# A nanobody against hemerythrin, side chain by side chain

A methionine sits on a helix of hemerythrin from Clostridiaceae, offering a flexible, greasy side chain between a lysine and a glutamate. All three binding loops (CDRs) of the starting nanobody gather around it. The structures and outcomes described here are all computed, with each change judged from a predicted complex and nothing measured.

Target sequence: MFRWDEVFSCKIARFDEQHRQLFLLANTLLDIIKSDQNADHYDEIVAALNALKDYTVHHFHAEESLMEQYGYPKLMSHRMQHKRFLAKVQEMLDQDVDQNQAEVSMELLTFLADWIQKHIMEVDSQYGAYLNDKGIY

Starting nanobody: QVQLVESGGGLVQAGGSLRLSCAASGFTFSKNEMAWYRQAPGKEREWVAAINYDGSFTKYADSVKGRFTISRDNAKNTVYLQMNSLKPEDTAVYYCYVITFSGYWGQGTQVTVSA

Predicted structure:
């Protein structure tokens, strides 16, 4: 189970809230995958995967917009990281989930979770510090 | 199987220093971000410091900034916490943690700071 704590704080209140929501959506998907691995949960898994993906897109847009507003020097690098991540997620979603739903869904969730945690901890903290110097919290 | 073994804890007077070590095995250490947490008696476990896979980025809880330094040696599969200017409020069990989807904890090492 994903647990948000202070290590994931970027010191920007809006984005800390969005990061908590990402953890919630990831935990929802994990619960569905774990509830009954022999049952066909295709519709629930697809819905949860898409909710997580859609919220991630929303979060990335919010970050990029604020970085652009305040002239964050690494904005273009961040956009490229975001684009590469979303392209990888879409590639994985295009696989035949119905045939191997539990295994493919767990692989995708593990990838998303690891990427999200590391991105938040390292990358988002850096722009959070930049924005704090501009008086944004 | 992932194993994290902390060492270097002990009793120290306020203003003193300690260096904690965490020896890691059972995973590719150089590809994983690491953290230190602590838990004081009767309190929730709290984050202290974190370091990325190659040591190029570190972050600290506000309560320890300027006093604690996290570092790593990927050749020795070891992460360190240098604790300076210790205060009684730093008294806790200190835990090493691997920042991953599954997350793995060490067993902890006691640090006690006397007034």
């Amino acid at each position: 189970m994903f647990r948000w704590d202070e290590v994931f704080s970027c010191k920007i209140a809006r984005f800390d809230e969005q990061h908590r929501q990402l953890f919630l959506l990831a935990n929802t998907l994990l619960d569905i995958i774990k509830s009954d691995q022999n049952a066909d949960h295709y519709d629930e898994i697809v819905a949860a995967l898409n909710a997580l993906k859609d919220y991630t897109v929303h979060h990335f847009h919010a970050e990029e917009s604020l970085m652009e507003q305040y002239g964050y020097p690494k904005l273009m690098s961040h956009r490229m990281q975001h684009k590469r991540f979303l392209a990888k997620v879409q590639e994985m979603l295009d696989q035949d989930v119905d045939q191997n739903q539990a295994e493919v869904s767990m692989e995708l969730l593990t990838f998303l979770a690891d990427w999200i945690q590391k991105h938040i901890m390292e990358v988002d903290s850096q722009y959070g510090a930049y924005l704090n110097d501009k008086g944004i919290y | 199987q992932v194993q994290l073994v902390e060492s270097g804890g002990g009793l120290v007077q306020a203003g003193g220093s300690l260096r904690l070590s965490c020896a890691a095995s059972g995973f590719t250490f150089s590809k994983n971000e690491m953290a230190w947490y602590r838990q004081a008696p009767g309190k929730e476990r709290e984050w202290v410091a974190a370091i990325n896979y190659d040591g190029s980025f570190t972050k600290y809880a506000d309560s320890v900034k300027g006093r604690f330094t996290i570092s790593r040696d990927n050749a020795k599969n070891t992460v360190y916490l240098q604790m300076n200017s210790l205060k009684p409020e730093d008294t806790a069990v200190y835990y090493c943690y691997v920042i991953t989807f599954s997350g793995y904890w060490g067993q902890g090492t006691q640090v006690t700071v006397s007034a």

Numbering runs sequentially along each chain and follows no antibody scheme. The methionine is the target's M121, flanked by K118 and E122. Each mutant is made from, and compared with, the working design, meaning the best nanobody so far.

## The CDR2 lysine and the CDR3 loop

The first mutant combines K59→E, I99→V and T100→A. In CDR2, K59 hydrogen-bonds to the target's S125 and the backbone of its V7 and S9. In CDR3, I99 rests against target M121, while T100 grazes target D114 and Q117. The calculation strongly disfavors this mutant and finds no reliable pose. Glutamate cannot donate hydrogen bonds as lysine does, a plausible cause, although the other replacements may contribute.

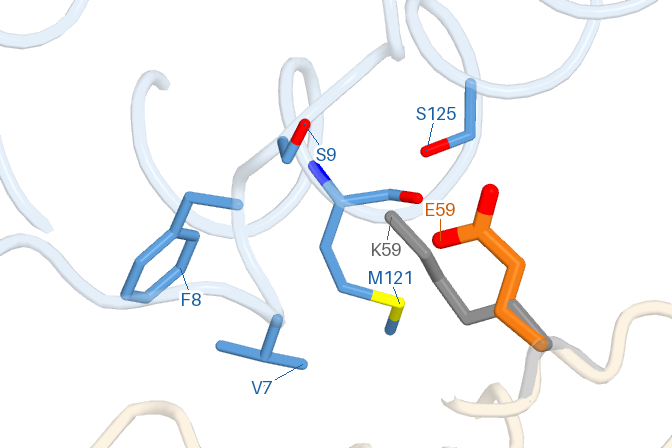
K59→E laid onto the earlier pose, with the old side chain gray, the new one orange, and target V7, F8, S9, M121 and S125 blue. Throughout, dashed lines are the polar contacts of just the one model drawn; the text follows the consensus of the predictions, so the two can differ.

K59→H and I99→R change the same hydrogen-bonding lysine and the isoleucine on target M121. Predicted affinity is far lower, and the model cannot place the nanobody with confidence. Histidine may be too short to reach the lysine's partners, and arginine brings charge to a greasy patch.

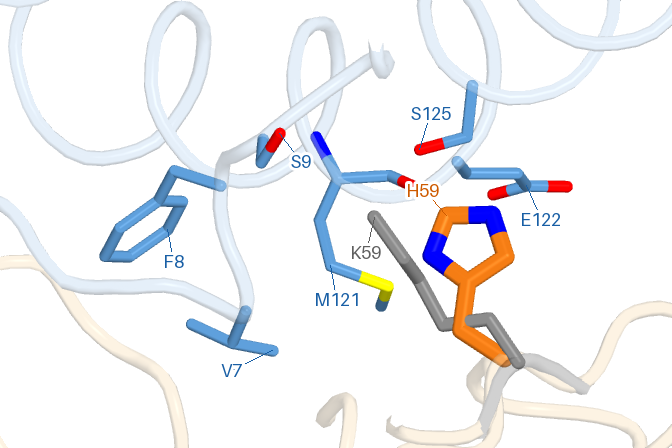
K59→H laid onto the earlier pose, near target V7, S9, M121 and S125.

F101→A replaces a CDR3 ring that lies against target F2, L30, M106, L109, T110 and A113. The mutant comes out behind in the prediction. Alanine keeps the backbone hydrogen bond to target D114 but packs against only F2 and T110, so it probably buries less hydrophobic surface.

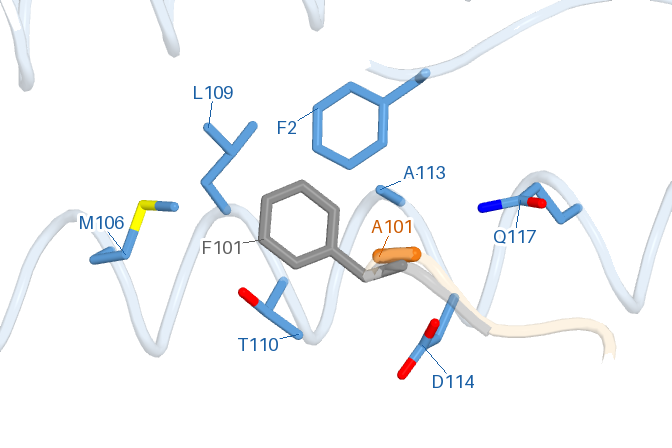
F101→A among target F2, M106, L109, T110, A113 and D114.

The next mutant pairs F57→R with K59→H. In CDR2, F57 covers target M121, E122 and Q126, beside the lysine's hydrogen bonds. By the model, this mutant is much less likely to bind, and no dependable complex emerges. Losing the ring, the lysine or both could be responsible.

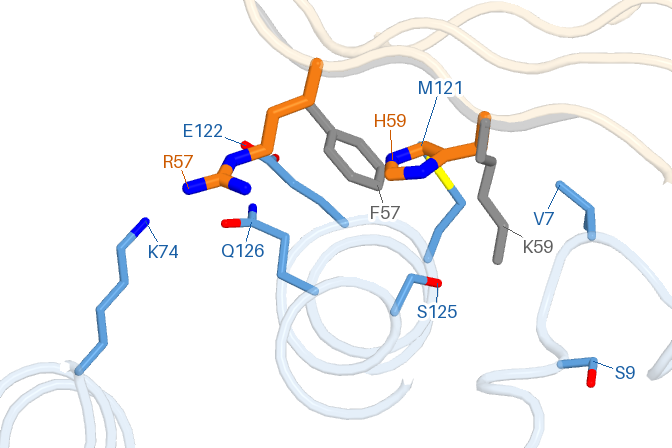
F57→R and K59→H laid onto the earlier pose, with target V7, S9, M121, E122, S125 and Q126.

E33→L, N52→D and F101→A span all three loops. E33 in CDR1 touches target K118 and M121, N52 in CDR2 hydrogen-bonds to target E122, and F101 covers the patch around target F2. Predicted affinity falls steeply, leaving the pose uncertain. F101→A alone costs less, so the other replacements appear to add harm, perhaps because D52 repels target E122.

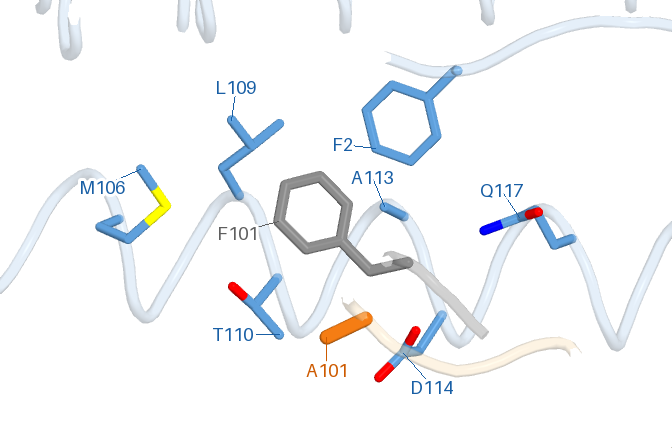
F101→A from this mutant laid onto the earlier pose, beside target F2, M106, T110 and A113.

## Around the target's K118, M121 and E122

I51→T alters a CDR2 residue that only brushes target M121. The calculation favors it, and T51 enters the working design. Threonine makes equally little contact, so the interface offers no clear explanation.

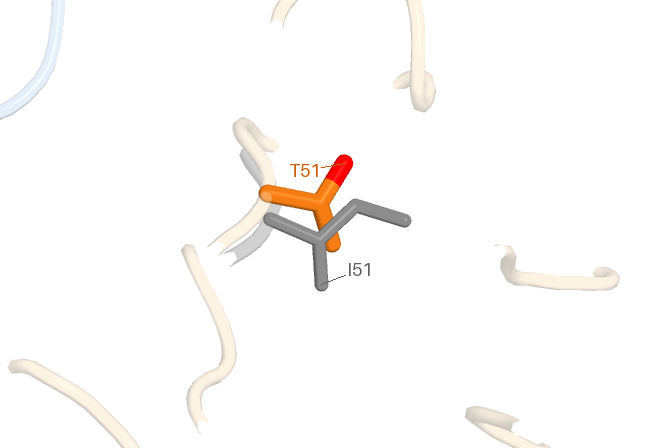
I51→T, with no target residue close enough to be drawn.

E33→R and N52→I change two neighbors of target E122: the glutamate that shares its charge and the asparagine that hydrogen-bonds to it. Predicted affinity is lower. R33 still touches target K118 and M121, but I52 meets E122 without a hydrogen bond. The nanobody also loses A50's contact with M121, F101's with M106 and a backbone hydrogen bond from T100 to Q117. These losses may outweigh any relief of charge repulsion.

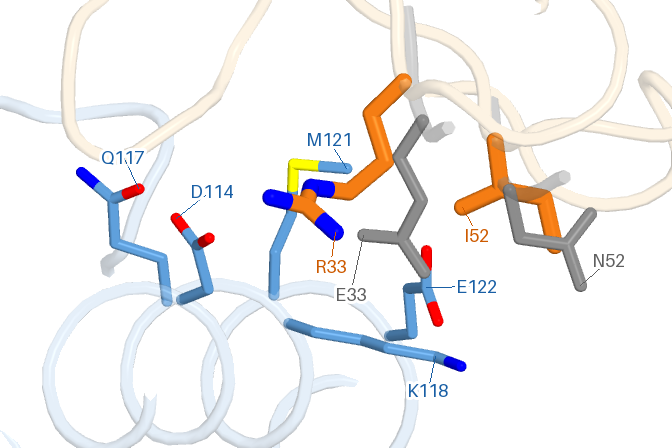
E33→R and N52→I with target Q117, K118, M121 and E122.

I99→L reshapes a side chain that now touches target F8 and M121. The prediction is essentially unchanged, so I99 stays. Leucine also reaches target V7, while the nanobody's T100 loses its backbone bond to target Q117, possibly an even trade.

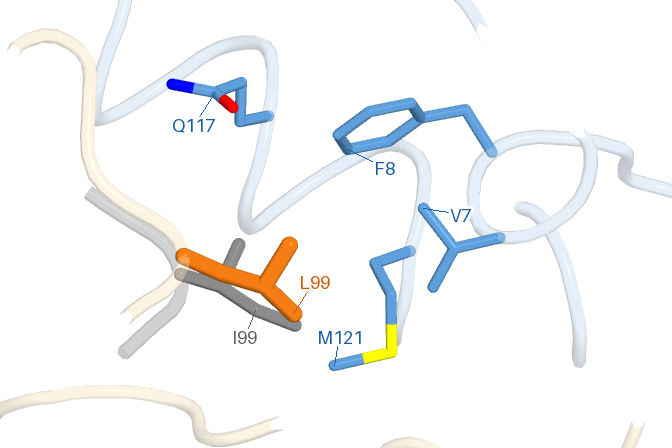
I99→L beside target V7, F8, Q117 and M121.

E33→Q comes with T100→S. E33 sits near the negative charge of target E122, and T100 bonds through its backbone to target Q117. This mutant comes out ahead in the prediction, and both replacements are kept. Q33 preserves the packing and adds a hydrogen bond to the backbone of target K118. S100 retains its backbone bond, although F101 slips off target M106. Exchanging a repelled charge for a neutral amide is the likely benefit, but neither replacement is tested alone.

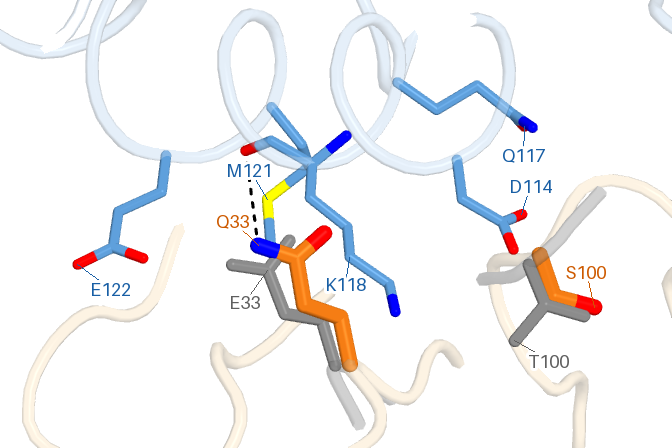
E33→Q and T100→S with target D114, Q117, K118, M121 and E122.

## The aromatic contacts and their neighbors

Y53→D, F101→Y and S102→P arrive together. Y53 in CDR2 skims target E122, F101 lies on target F2, L30, L109, T110 and A113, and S102 in CDR3 has no lasting contact. Predicted affinity is higher, and all three join the working design.

Y101 gives up target L30 and L109 but now packs against D114, keeping its backbone bond there. P102 stays clear of the target, and D53 puts a like charge near target E122. Meanwhile, new hydrogen bonds link the nanobody's N32 to target K118 and its Q33 to target E122. The loops may have settled into a better fit, though no single replacement can take the credit.

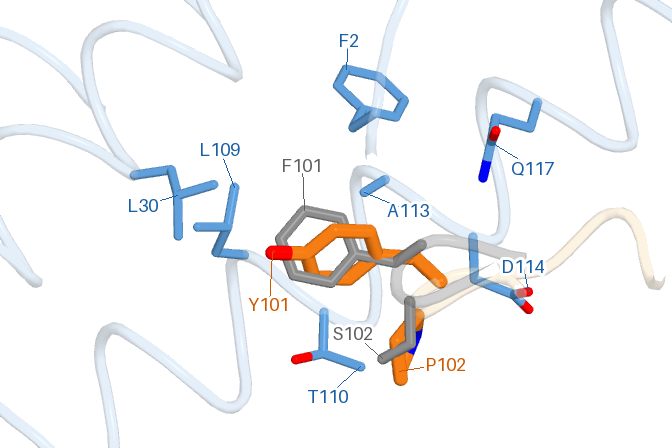
F101→Y and S102→P with target F2, L30, L109, T110, A113 and D114.

N52→K replaces the asparagine that hydrogen-bonds to target E122. The calculation disfavors it. Lysine forms a salt bridge with that glutamate, but the nanobody's F57 loses contact with target M121. The longer side chain probably disturbs packing worth more than the new charge pair.

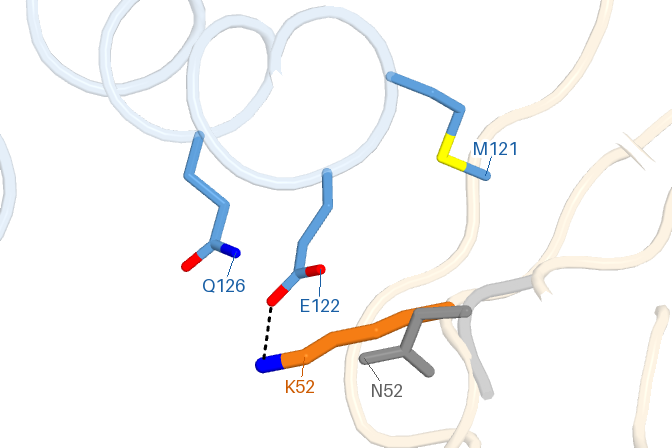
N52→K near target M121, E122 and Q126.

F57→Y and I99→Y change two residues that touch target M121, with F57 also covering target E122, S125 and Q126, and I99 meeting target F8. The mutant falls far behind in the prediction. Y99 adds target V7, and Y101 reaches target L30 and M106, but Y57 holds only E122, and the nanobody's N32 and Q33 lose their hydrogen bonds. The extra bulk may push the loops out of register.

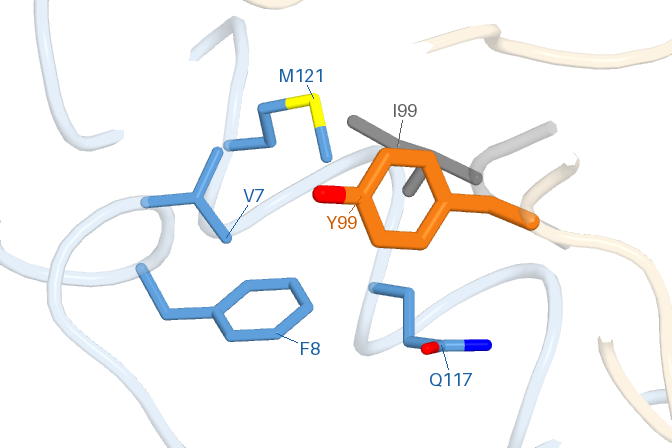
I99→Y beside target V7, F8, Q117 and M121.

## Along CDR2 and the edges of the interface

K59→T changes only the lysine, which bonds to target V7, S9 and S125 and now also leans on M121. By the model, binding is far less likely, with no trustworthy pose. This isolates the lysine's importance: its long reach and charged, hydrogen-donating tip probably supply what threonine, histidine and glutamate cannot.

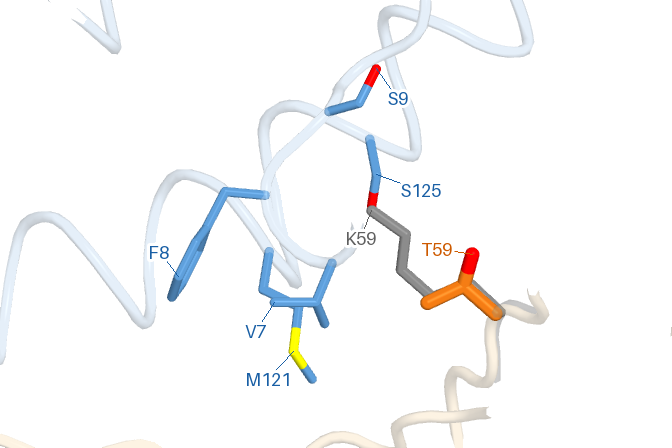
K59→T with target V7, F8, S9, M121 and S125.

K31→R and T58→I alter a CDR1 lysine that grazes target K118 and a CDR2 threonine with no stable target contact. Predicted affinity is about the same, and neither is kept. R31 and I58 engage the target no more than their predecessors, which likely explains the tie.

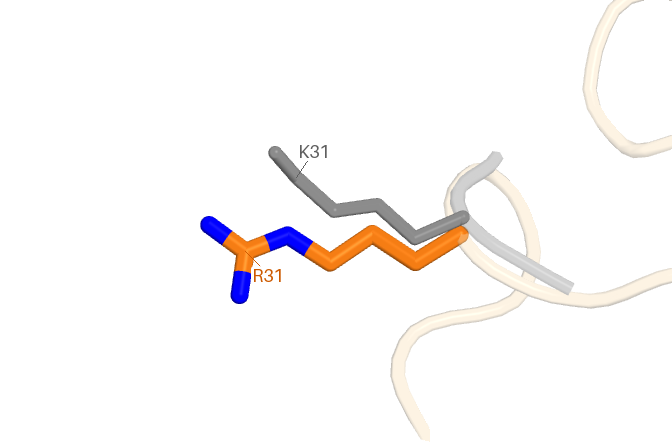
K31→R, with no target residue near enough to be shown.

N52→T and Y97→H replace a hydrogen-bonding partner of target E122 and a CDR3 tyrosine that lightly touches target Q117. The calculation strongly disfavors the pair. T52 touches E122 without bonding, and H97 makes no steady contact. The nanobody's S100 trades its bond to Q117 for one to D114, while its N32 and Q33 lose their bonds to target K118 and E122, respectively. Threonine may be too short to sustain this network, though H97 could share the blame.

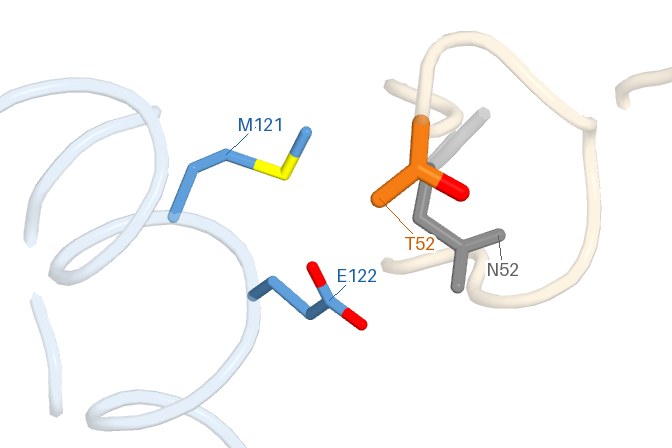
N52→T beside target M121 and E122.

F57→V replaces the ring spanning target M121, E122, S125 and Q126. Predicted affinity is much lower. Valine reaches only E122, and the hydrogen bonds of the nanobody's N32 and Q33 disappear. The mutant containing Y57 shows the same losses, suggesting that phenylalanine's particular fit helps position CDR1 too.

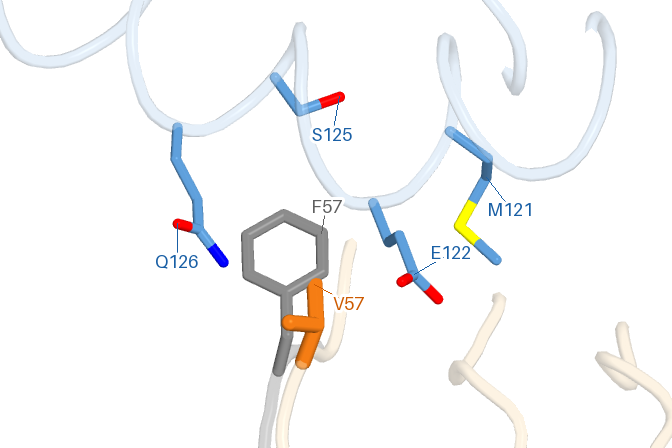
F57→V with target M121, E122, S125 and Q126.

## The whole interface

The best design carries E33→Q, I51→T, Y53→D, T100→S, F101→Y and S102→P, and it comes out far ahead of the starting nanobody in the prediction.

Final sequence: QVQLVESGGGLVQAGGSLRLSCAASGFTFSKNQMAWYRQAPGKEREWVAATNDDGSFTKYADSVKGRFTISRDNAKNTVYLQMNSLKPEDTAVYYCYVISYPGYWGQGTQVTVSA

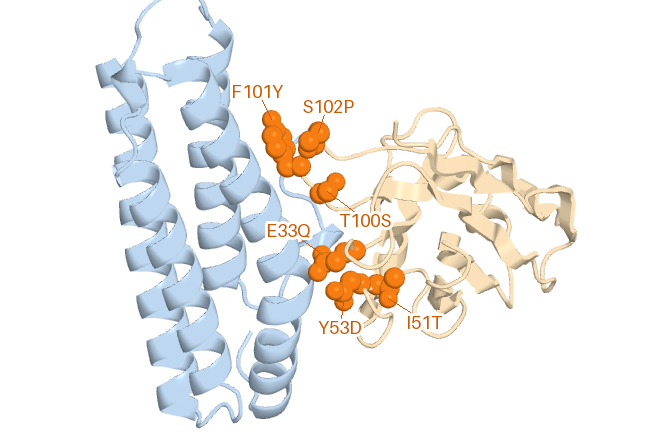
The final complex, with the target pale blue, the nanobody pale orange and the side chains that differ from the start as orange spheres.

The predictions favor a snug hydrophobic collar around target M121, built from the nanobody's A50, a phenylalanine at 57 and an isoleucine or leucine at 99. They also favor lysine at 59, reaching the target's S125 and the backbone of V7 and S9. K59 and F57 have the strongest support from single replacements.

Facing target K118 and E122, the preferred design uses neutral amides at 32, 33 and 52. At 101, it places an aromatic ring against target F2, T110 and A113. Framework residues Y37, W47 and D62 contact target D5, E6/V7 and K11, respectively, but their importance is untested.

The model argues against replacing K59, shrinking the rings at 57 or 101, and putting tyrosines at both 57 and 99. It also argues against trading N52 for a lysine, even though that gains a salt bridge.